A binder for this site on succinate dehydrogenase assembly factor 2 from Succinimonas had to solve a problem of mixed chemistry. Across helices and adjoining loops, tryptophan, methionine and leucine lay among arginines and acidic residues. Covering the greasy groups could also strip water from their charged neighbours, which would then need other partners.

Target sequence: MITAGRLDSLRWQSRRGMKEIDLMLEPFVNRHIPELPDETVALYEKLLMCSDLELVRYLLRNVVPGDPELREIVELVISCHRKDFPDSAQGLE

Starting antibody Fv: VH: QVQLQQPGAEVVKPGASVRLSCKASGYTFTDYIMNWVKQRPGQGLEWIGNILPSSGITNHNEKFKSKATLTADTSSSTAYMQLSSLTSDDSAVYYCARQIEGNRGMDYWGQGTTLTVSS VL: DVQMTQSPASLSVSVGETVTITCRASENILNRLAWYQQKQGKSPQLLVYAADNLEAGVPSRFSGSGSGTQYSLKINSLQSEDFGSYYCQHVDNSLSTFGSGTKLEIK

Here is the predicted structure of the unmutated complex.
Amino acid sequence: MITAGRLDSLRWQSRRGMKEIDLMLEPFVNRHIPELPDETVALYEKLLMCSDLELVRYLLRNVVPGDPELREIVELVISCHRKDFPDSAQGLE
Amino acid sequence: QVQLQQPGAEVVKPGASVRLSCKASGYTFTDYIMNWVKQRPGQGLEWIGNILPSSGITNHNEKFKSKATLTADTSSSTAYMQLSSLTSDDSAVYYCARQIEGNRGMDYWGQGTTLTVSS
Amino acid sequence: DVQMTQSPASLSVSVGETVTITCRASENILNRLAWYQQKQGKSPQLLVYAADNLEAGVPSRFSGSGSGTQYSLKINSLQSEDFGSYYCQHVDNSLSTFGSGTKLEIK
């Protein structure tokens, strides 16, 4: 279970100032991270330390990360986004 | 009110290690990436690497990956950089600099520590 | 990974002139580009972030522009206090590269 302070830090770091990325990350951190186990939260912290160039490739261009831990969290972020926004016009703008 | 305090100077011998400090105040230390930057006399700026204090996750310029070790002590709001196996090429000013939200760049810088590697 | 090519390396100009400094990235950096001014013996100071946003307190004679791989810093009506070194920077969480710098000398 994530603490409130750790969650606030993750929310802060999830805002990249790029609309397409923010539409993926902000719903994930607000809706899903509070319910996820600590080991998955640690994977998300690792993802947040990627560059925005890497995040565009992984989240928007379907490039599969070489790192297995990044692969796991990227797949989860994309999966949660599709469940939350089933119309692609809403999810990837 | 944001301040990054660094010692002004350090003198060390070749082959030794040194740990440079950067004490943050006036903001929530754990929310911002801390960067380290090298500047040799009369030269440009080189990015060494960074750390997110909340997680301890680091990134390095490949050139400095074996030279610099980055840590943070969240209880004292202090970032550290340890430089190993010092040579005269390591003589430089070293800055810490806070990176702000939205990848806004480095908005607050320490005054720099002048490291001199000399017998 | 990302190479930053900054030009010119130096300029000698008069007060009142307009100066343009350019920075080219080896790949699209998504406007993750900052500009800094460094005066002799001082820490760098942020001028522009995200390519074209002026940092608070920076005079309006400074402006940034560009996108993709090509970025510029423009200084209109140069003042005597504007001399010093200027650096561009690709700044992203796991990637950061400074340009080689431009020394601006006032005649």

Every structure here, and every gain, loss or neutral effect, was computed rather than measured. H: and L: mark the antibody's heavy and light chains, each numbered sequentially, and unprefixed residues belong to the target. Each trial was built on and compared with the reference, the best design up to that point.

## Trial 1: H:Leu52

H:Leu52Ile altered a CDR-H2 leucine that rested against Gln13 and Met49. With this mutation in the sequence, predicted affinity was far lower, and the reference stood. The variant could not be placed reliably on the target. Isoleucine is just as greasy but branches closer to the backbone, so shape probably mattered here.

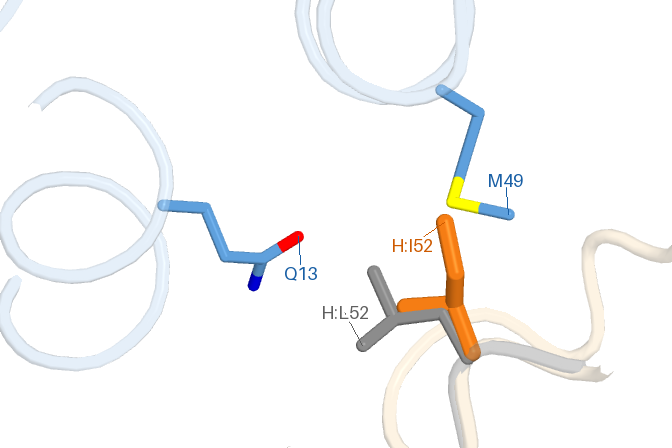
H:Leu52Ile beside Gln13 and Met49, with the variant laid onto the reference pose, the old side chain gray, the new one orange and target residues blue. In every panel, a dashed line is a polar contact in that particular model; the discussion ignores those that don't recur across predictions.

## Trial 2: L:Ser94

L:Ser94Gly removed a CDR-L3 side chain from a residue that touched Cys50 and hydrogen-bonded to Glu54 and the Ser51 backbone. Predicted binding went up sharply, and the variant became the reference. The glycine only grazed Met49, Cys50 and Ser51, while neighbouring L:Asn93 gained contact with Arg16. Less bulk or a freer backbone may have let the loop settle, outweighing the lost hydrogen bonds.

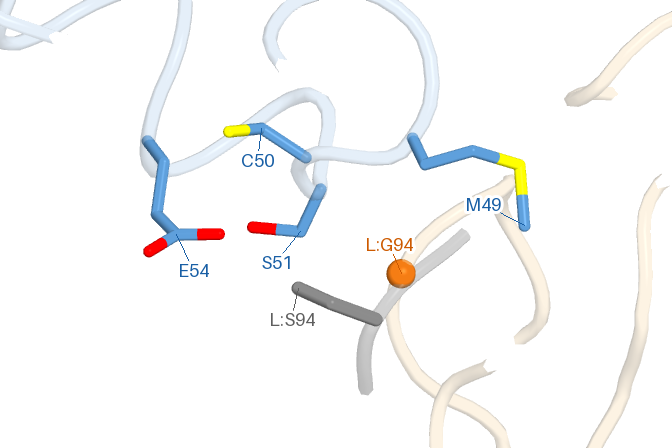
L:Ser94Gly with Met49, Cys50, Ser51 and Glu54.

## Trial 3: H:Asp31 and H:Gly102

H:Asp31Ser changed a CDR-H1 residue with a backbone hydrogen bond to Gln13, and H:Gly102Pro replaced a CDR-H3 glycine that had no steady contact. The pair was expected to leave binding about as it was, and neither was kept. The serine brushed Ser9, Trp12 and Gln13, and the proline lay against Gln13 and Arg16. H:Asn103 gained a hydrogen bond to the Arg16 backbone, while L:Asn93 lost Arg16. Gains and losses may have cancelled.

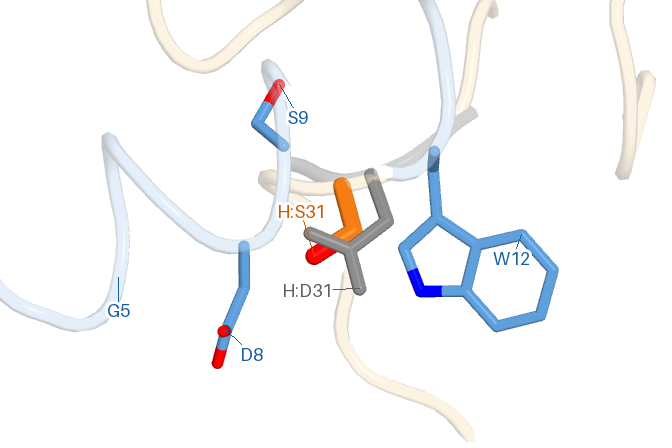
H:Asp31Ser with Gly5, Asp8, Ser9 and Trp12.

## Trial 4: H:Glu101

H:Glu101Leu replaced a CDR-H3 glutamate that leaned on Trp12 and formed a salt bridge with Arg15. With leucine in place, predicted affinity was lower, so the reference was retained. The leucine met Gln13 instead, while H:Leu52 lost Gln13 and L:Asn93 lost Arg16. In this loop, it apparently gave up a charge pair without finding the tryptophan ring.

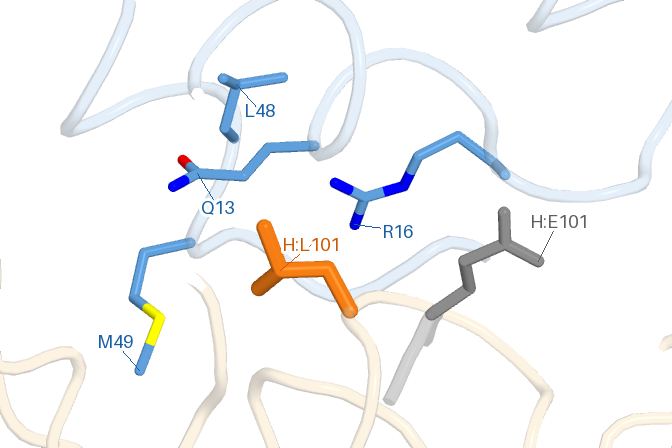
H:Glu101Leu with Gln13, Arg16, Leu48 and Met49, the reference binder laid onto the new pose.

## Trial 5: H:Ser55

H:Ser55Ile enlarged a CDR-H2 residue that touched Glu45. Modelled binding went down steeply, and the mutation was dropped. Isoleucine still touched Glu45, and L:Asn93 lost Arg16, changes that hardly explained so large a fall. A bulky hydrocarbon may have hindered hydration of the carboxylate.

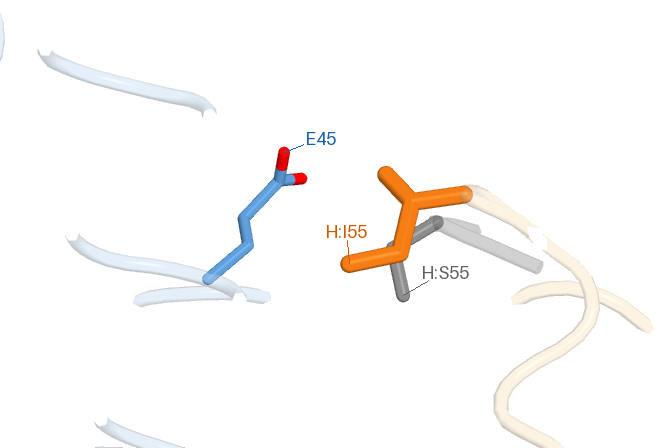
H:Ser55Ile next to Glu45.

## Trial 6: H:Gly102

H:Gly102Pro was tried alone, at the glycine that lacked a steady partner. It was expected to weaken binding and was not carried forward. Proline again reached Gln13 and Arg16, and H:Asp31 gained Ser9, but H:Leu52 lost Gln13 and L:Asn93 lost Arg16. The ring may have displaced existing contacts. Comparison with trial 3 suggested that H:Asp31Ser had offset this cost.

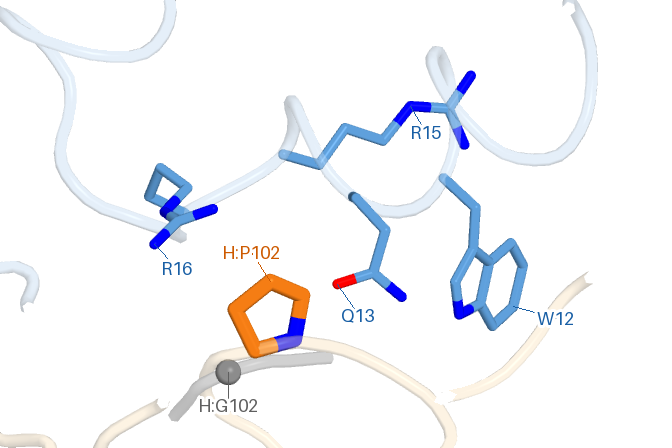
H:Gly102Pro with Trp12, Gln13, Arg15 and Arg16.

## Trial 7: H:Glu101 and H:Asn103

H:Glu101Leu, at the glutamate contacting Trp12 and Arg15, was combined with H:Asn103Pro, at a residue that skimmed Arg16 and Gly17. With both present, computed affinity was lower, and the reference held. Leucine again went to Gln13, proline only brushed Arg16, and L:Asn93 lost Arg16. The resemblance to trial 4 suggested that this proline did not repair the leucine's placement.

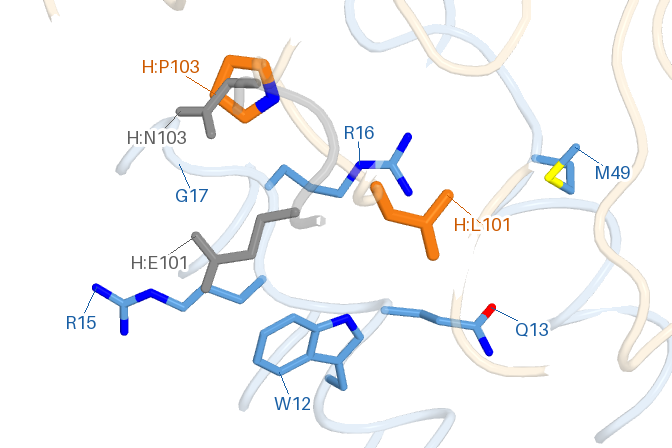
H:Glu101Leu and H:Asn103Pro with Trp12, Gln13, Arg15, Arg16, Gly17 and Met49.

## Trial 8: L:Asn93

L:Asn93Thr altered a CDR-L3 residue that hydrogen-bonded to Gln13 and the Leu48 backbone and touched Arg16 and Met49. Predicted binding dropped a long way, and asparagine stayed. Threonine kept Met49 and bonded to Arg16, but lost both original hydrogen bonds. The heavy chain also shed contacts, H:Ile33 with Met49, H:Ser55 with Glu45 and H:Ile57 with Lys46. The amide probably bridged two target segments in a way that a shorter hydroxyl side chain could not.

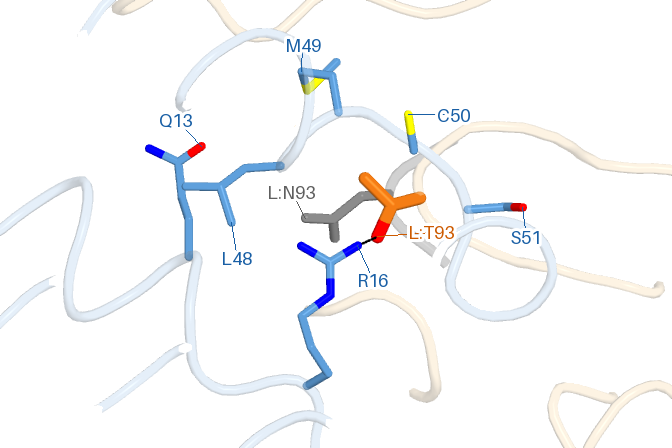
L:Asn93Thr with Gln13, Arg16, Leu48, Met49, Cys50 and Ser51.

## Trial 9: H:Leu52 and L:Asp92

H:Leu52Gln made the contact with Gln13 and Met49 polar. L:Asp92Asn neutralised a residue that touched Ser51 and bonded to the backbone of Asp52, close to that residue's like charge. Together they were expected to weaken binding greatly, and both were discarded. No dependable pose emerged. Trial 1 cast suspicion on the loss of leucine, but the two effects could not be separated.

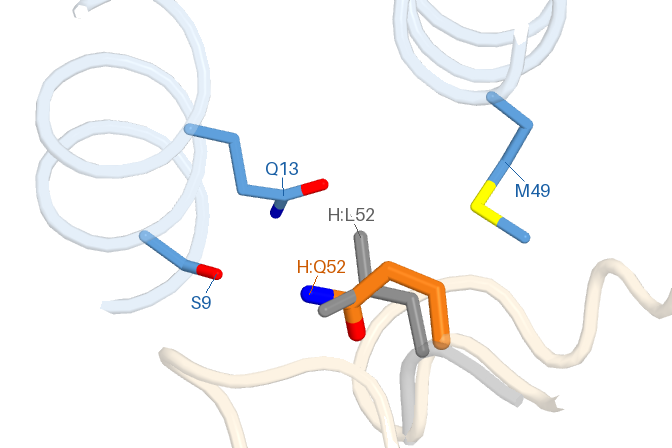
H:Leu52Gln with Ser9, Gln13 and Met49.

## Trial 10: H:Gly102 and H:Asn103

H:Gly102Pro and H:Asn103Pro replaced adjacent residues, the first without steady contact and the second just reaching Arg16 and Gly17. With both in the sequence, predicted affinity was higher, and this became the reference. H:Pro102 lay against Gln13 and Arg16, H:Pro103 grazed Arg16 and Gly17, and L:Asn93 lost Arg16. The proline contacts resembled those of trials 6 and 7, so they did not explain the gain. Consecutive prolines may have held the loop in a suitable shape that neither imposed alone.

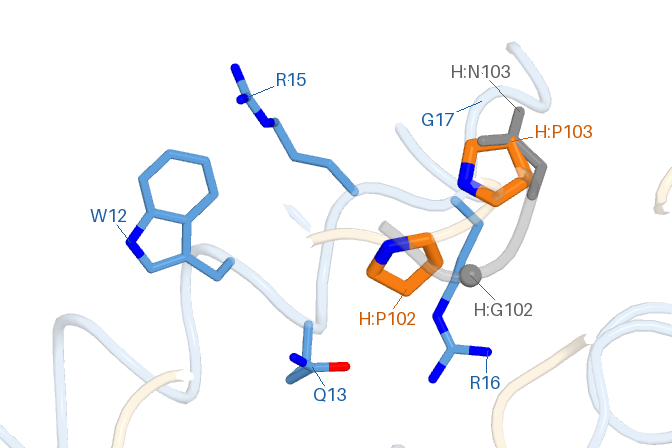
H:Gly102Pro and H:Asn103Pro with Trp12, Gln13, Arg15, Arg16 and Gly17.

## Trial 11: H:Asp31, H:Glu101 and L:Arg32

H:Asp31Ser and H:Glu101Leu changed two residues now resting on Trp12, the first also backbone-bonded to Gln13. L:Arg32Asn shortened a CDR-L1 arginine that paired with Asp52, touched Met18 and bonded to the Arg16 backbone. Computed binding fell heavily, and none was kept. The complex could not be modelled with confidence. Losing the arginine's network was a plausible cause, though no mutation was isolated.

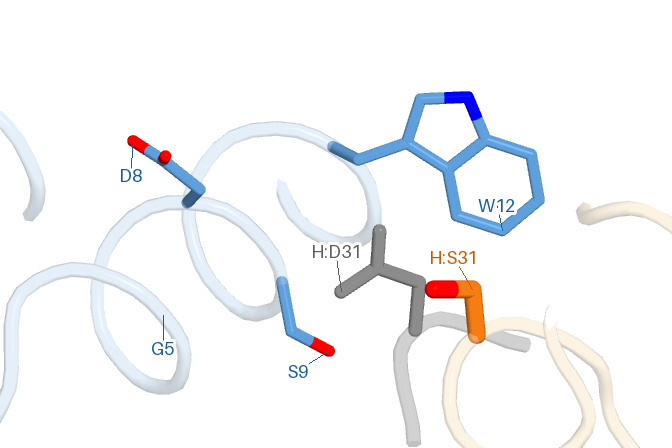
H:Asp31Ser near Gly5, Asp8, Ser9 and Trp12.

## Trial 12: L:Arg32

L:Arg32Asn alone changed the residue linking Arg16, Met18 and Asp52. It was expected to weaken binding severely, and arginine was retained. Asparagine held only a hydrogen bond to Asp52. The heavy chain's hydrogen bonds shifted too: H:Thr30 and H:Ser54 lost Ser9, while H:Asp31 traded Gln13 for Ser9. Arginine's reach and positive charge probably anchored the whole pose.

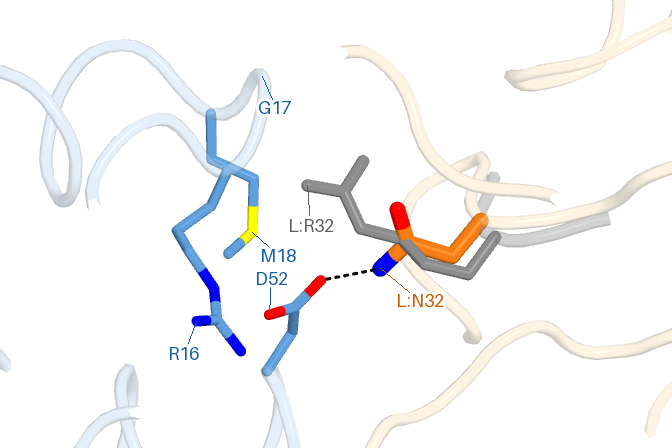
L:Arg32Asn with Arg16, Gly17, Met18 and Asp52.

## Trial 13: L:Glu27

L:Glu27Asp shortened a CDR-L1 residue that made only slight contact with Leu53. With aspartate there, predicted affinity was lower, and the reference remained. The new residue had no steady partner. So small a contact change explained little, but glutamate had paired with Arg57 in the starting model, and the shorter acid may have lacked that reach.

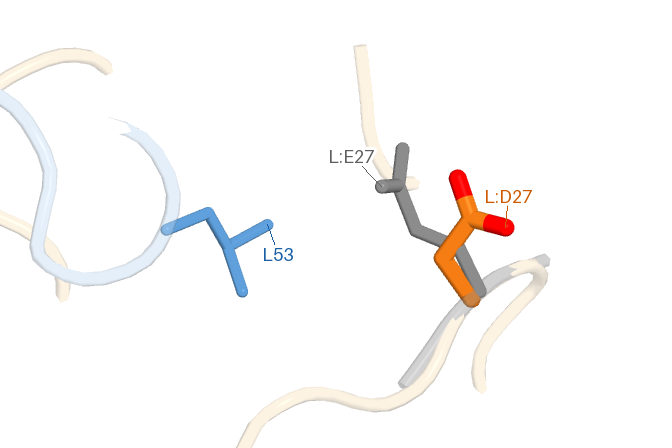
L:Glu27Asp near Leu53.

## Trial 14: H:Asp31, H:Glu101 and L:Asn53

H:Asp31Ser and H:Glu101Leu, at the two Trp12 contacts, were joined by L:Asn53Lys, at a CDR-L2 position with no steady target contact. Modelled binding went far down, and the set was dropped. Serine merely brushed Ser9 and Trp12, leucine met Gln13, and lysine found no partner. H:Pro102 lost Gln13, and H:Thr30 and H:Ser54 lost their bonds to Ser9. Poorer coverage of Trp12 may have contributed, though the lysine's share was unknown.

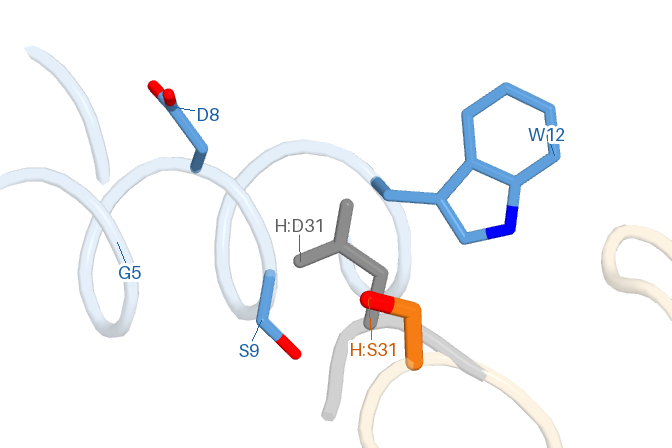
H:Asp31Ser alongside Gly5, Asp8, Ser9 and Trp12.

## Trial 15: H:Asp31, H:Ile100 and H:Glu101

H:Asp31Ser and H:Glu101Leu, at those same Trp12 contacts, were combined with H:Ile100Gly, at a CDR-H3 residue that grazed Gln13. The set was expected to improve binding, and it became the reference. Serine hydrogen-bonded to Ser9, touched Trp12 and kept the backbone bond to Gln13, although H:Thr30 and H:Ser54 again lost Ser9. Glycine made no steady contact, but leucine now lay on Trp12. Glycine may have supplied the room or flexibility for leucine to reach the ring, though no variant isolated its effect.

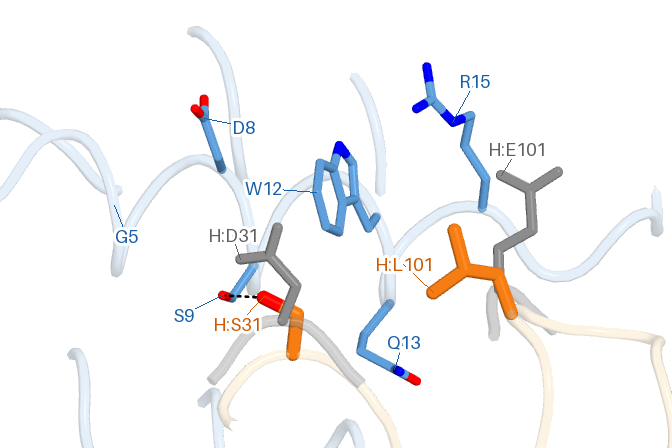
H:Asp31Ser and H:Glu101Leu with Gly5, Asp8, Ser9, Trp12, Gln13 and Arg15.

## What the target asked of a binder

The best design came from trial 15 and carried H:Asp31Ser, H:Ile100Gly, H:Glu101Leu, H:Gly102Pro, H:Asn103Pro and L:Ser94Gly. Its interface was modelled with confidence, and it was predicted to bind far better than the starting antibody.

Final sequence: VH: QVQLQQPGAEVVKPGASVRLSCKASGYTFTSYIMNWVKQRPGQGLEWIGNILPSSGITNHNEKFKSKATLTADTSSSTAYMQLSSLTSDDSAVYYCARQGLPPRGMDYWGQGTTLTVSS VL: DVQMTQSPASLSVSVGETVTITCRASENILNRLAWYQQKQGKSPQLLVYAADNLEAGVPSRFSGSGSGTQYSLKINSLQSEDFGSYYCQHVDNGLSTFGSGTKLEIK

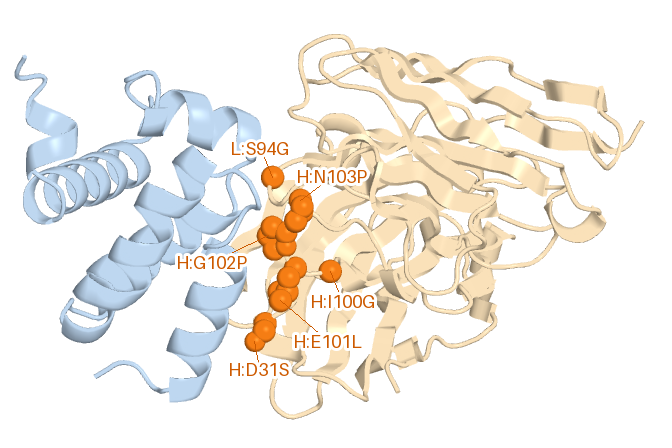
The final complex, with the target pale blue, the binder pale orange and the side chains that differ from the start as orange spheres.

The predictions favored nonpolar cover for Met49, from H:Ile33, H:Leu52 and H:Ile57, and for Trp12, from H:Tyr32 and H:Leu101, with the small polar H:Ser31 bonding to Ser9 alongside. L:Leu30 covered Met18 and Leu53. Among the polar contacts, they favored a long cation at L:Arg32 for Asp52 and the Arg16 backbone, an amide at L:Asn93 between Gln13 and the Leu48 backbone, and a long acid at L:Glu27, which again paired with Arg57 in the final model.

Loop shape appeared to matter as well. The models preferred glycine at L:94, prolines at H:102 and H:103 as a pair, and leucine at H:101 only in the design that also had glycine at H:100. The changes to avoid, by these predictions, were replacing H:Leu52 even with its isomer, putting a bulky hydrophobe at H:55 beside Glu45, and shortening the polar side chains of L:Glu27, L:Arg32 or L:Asn93.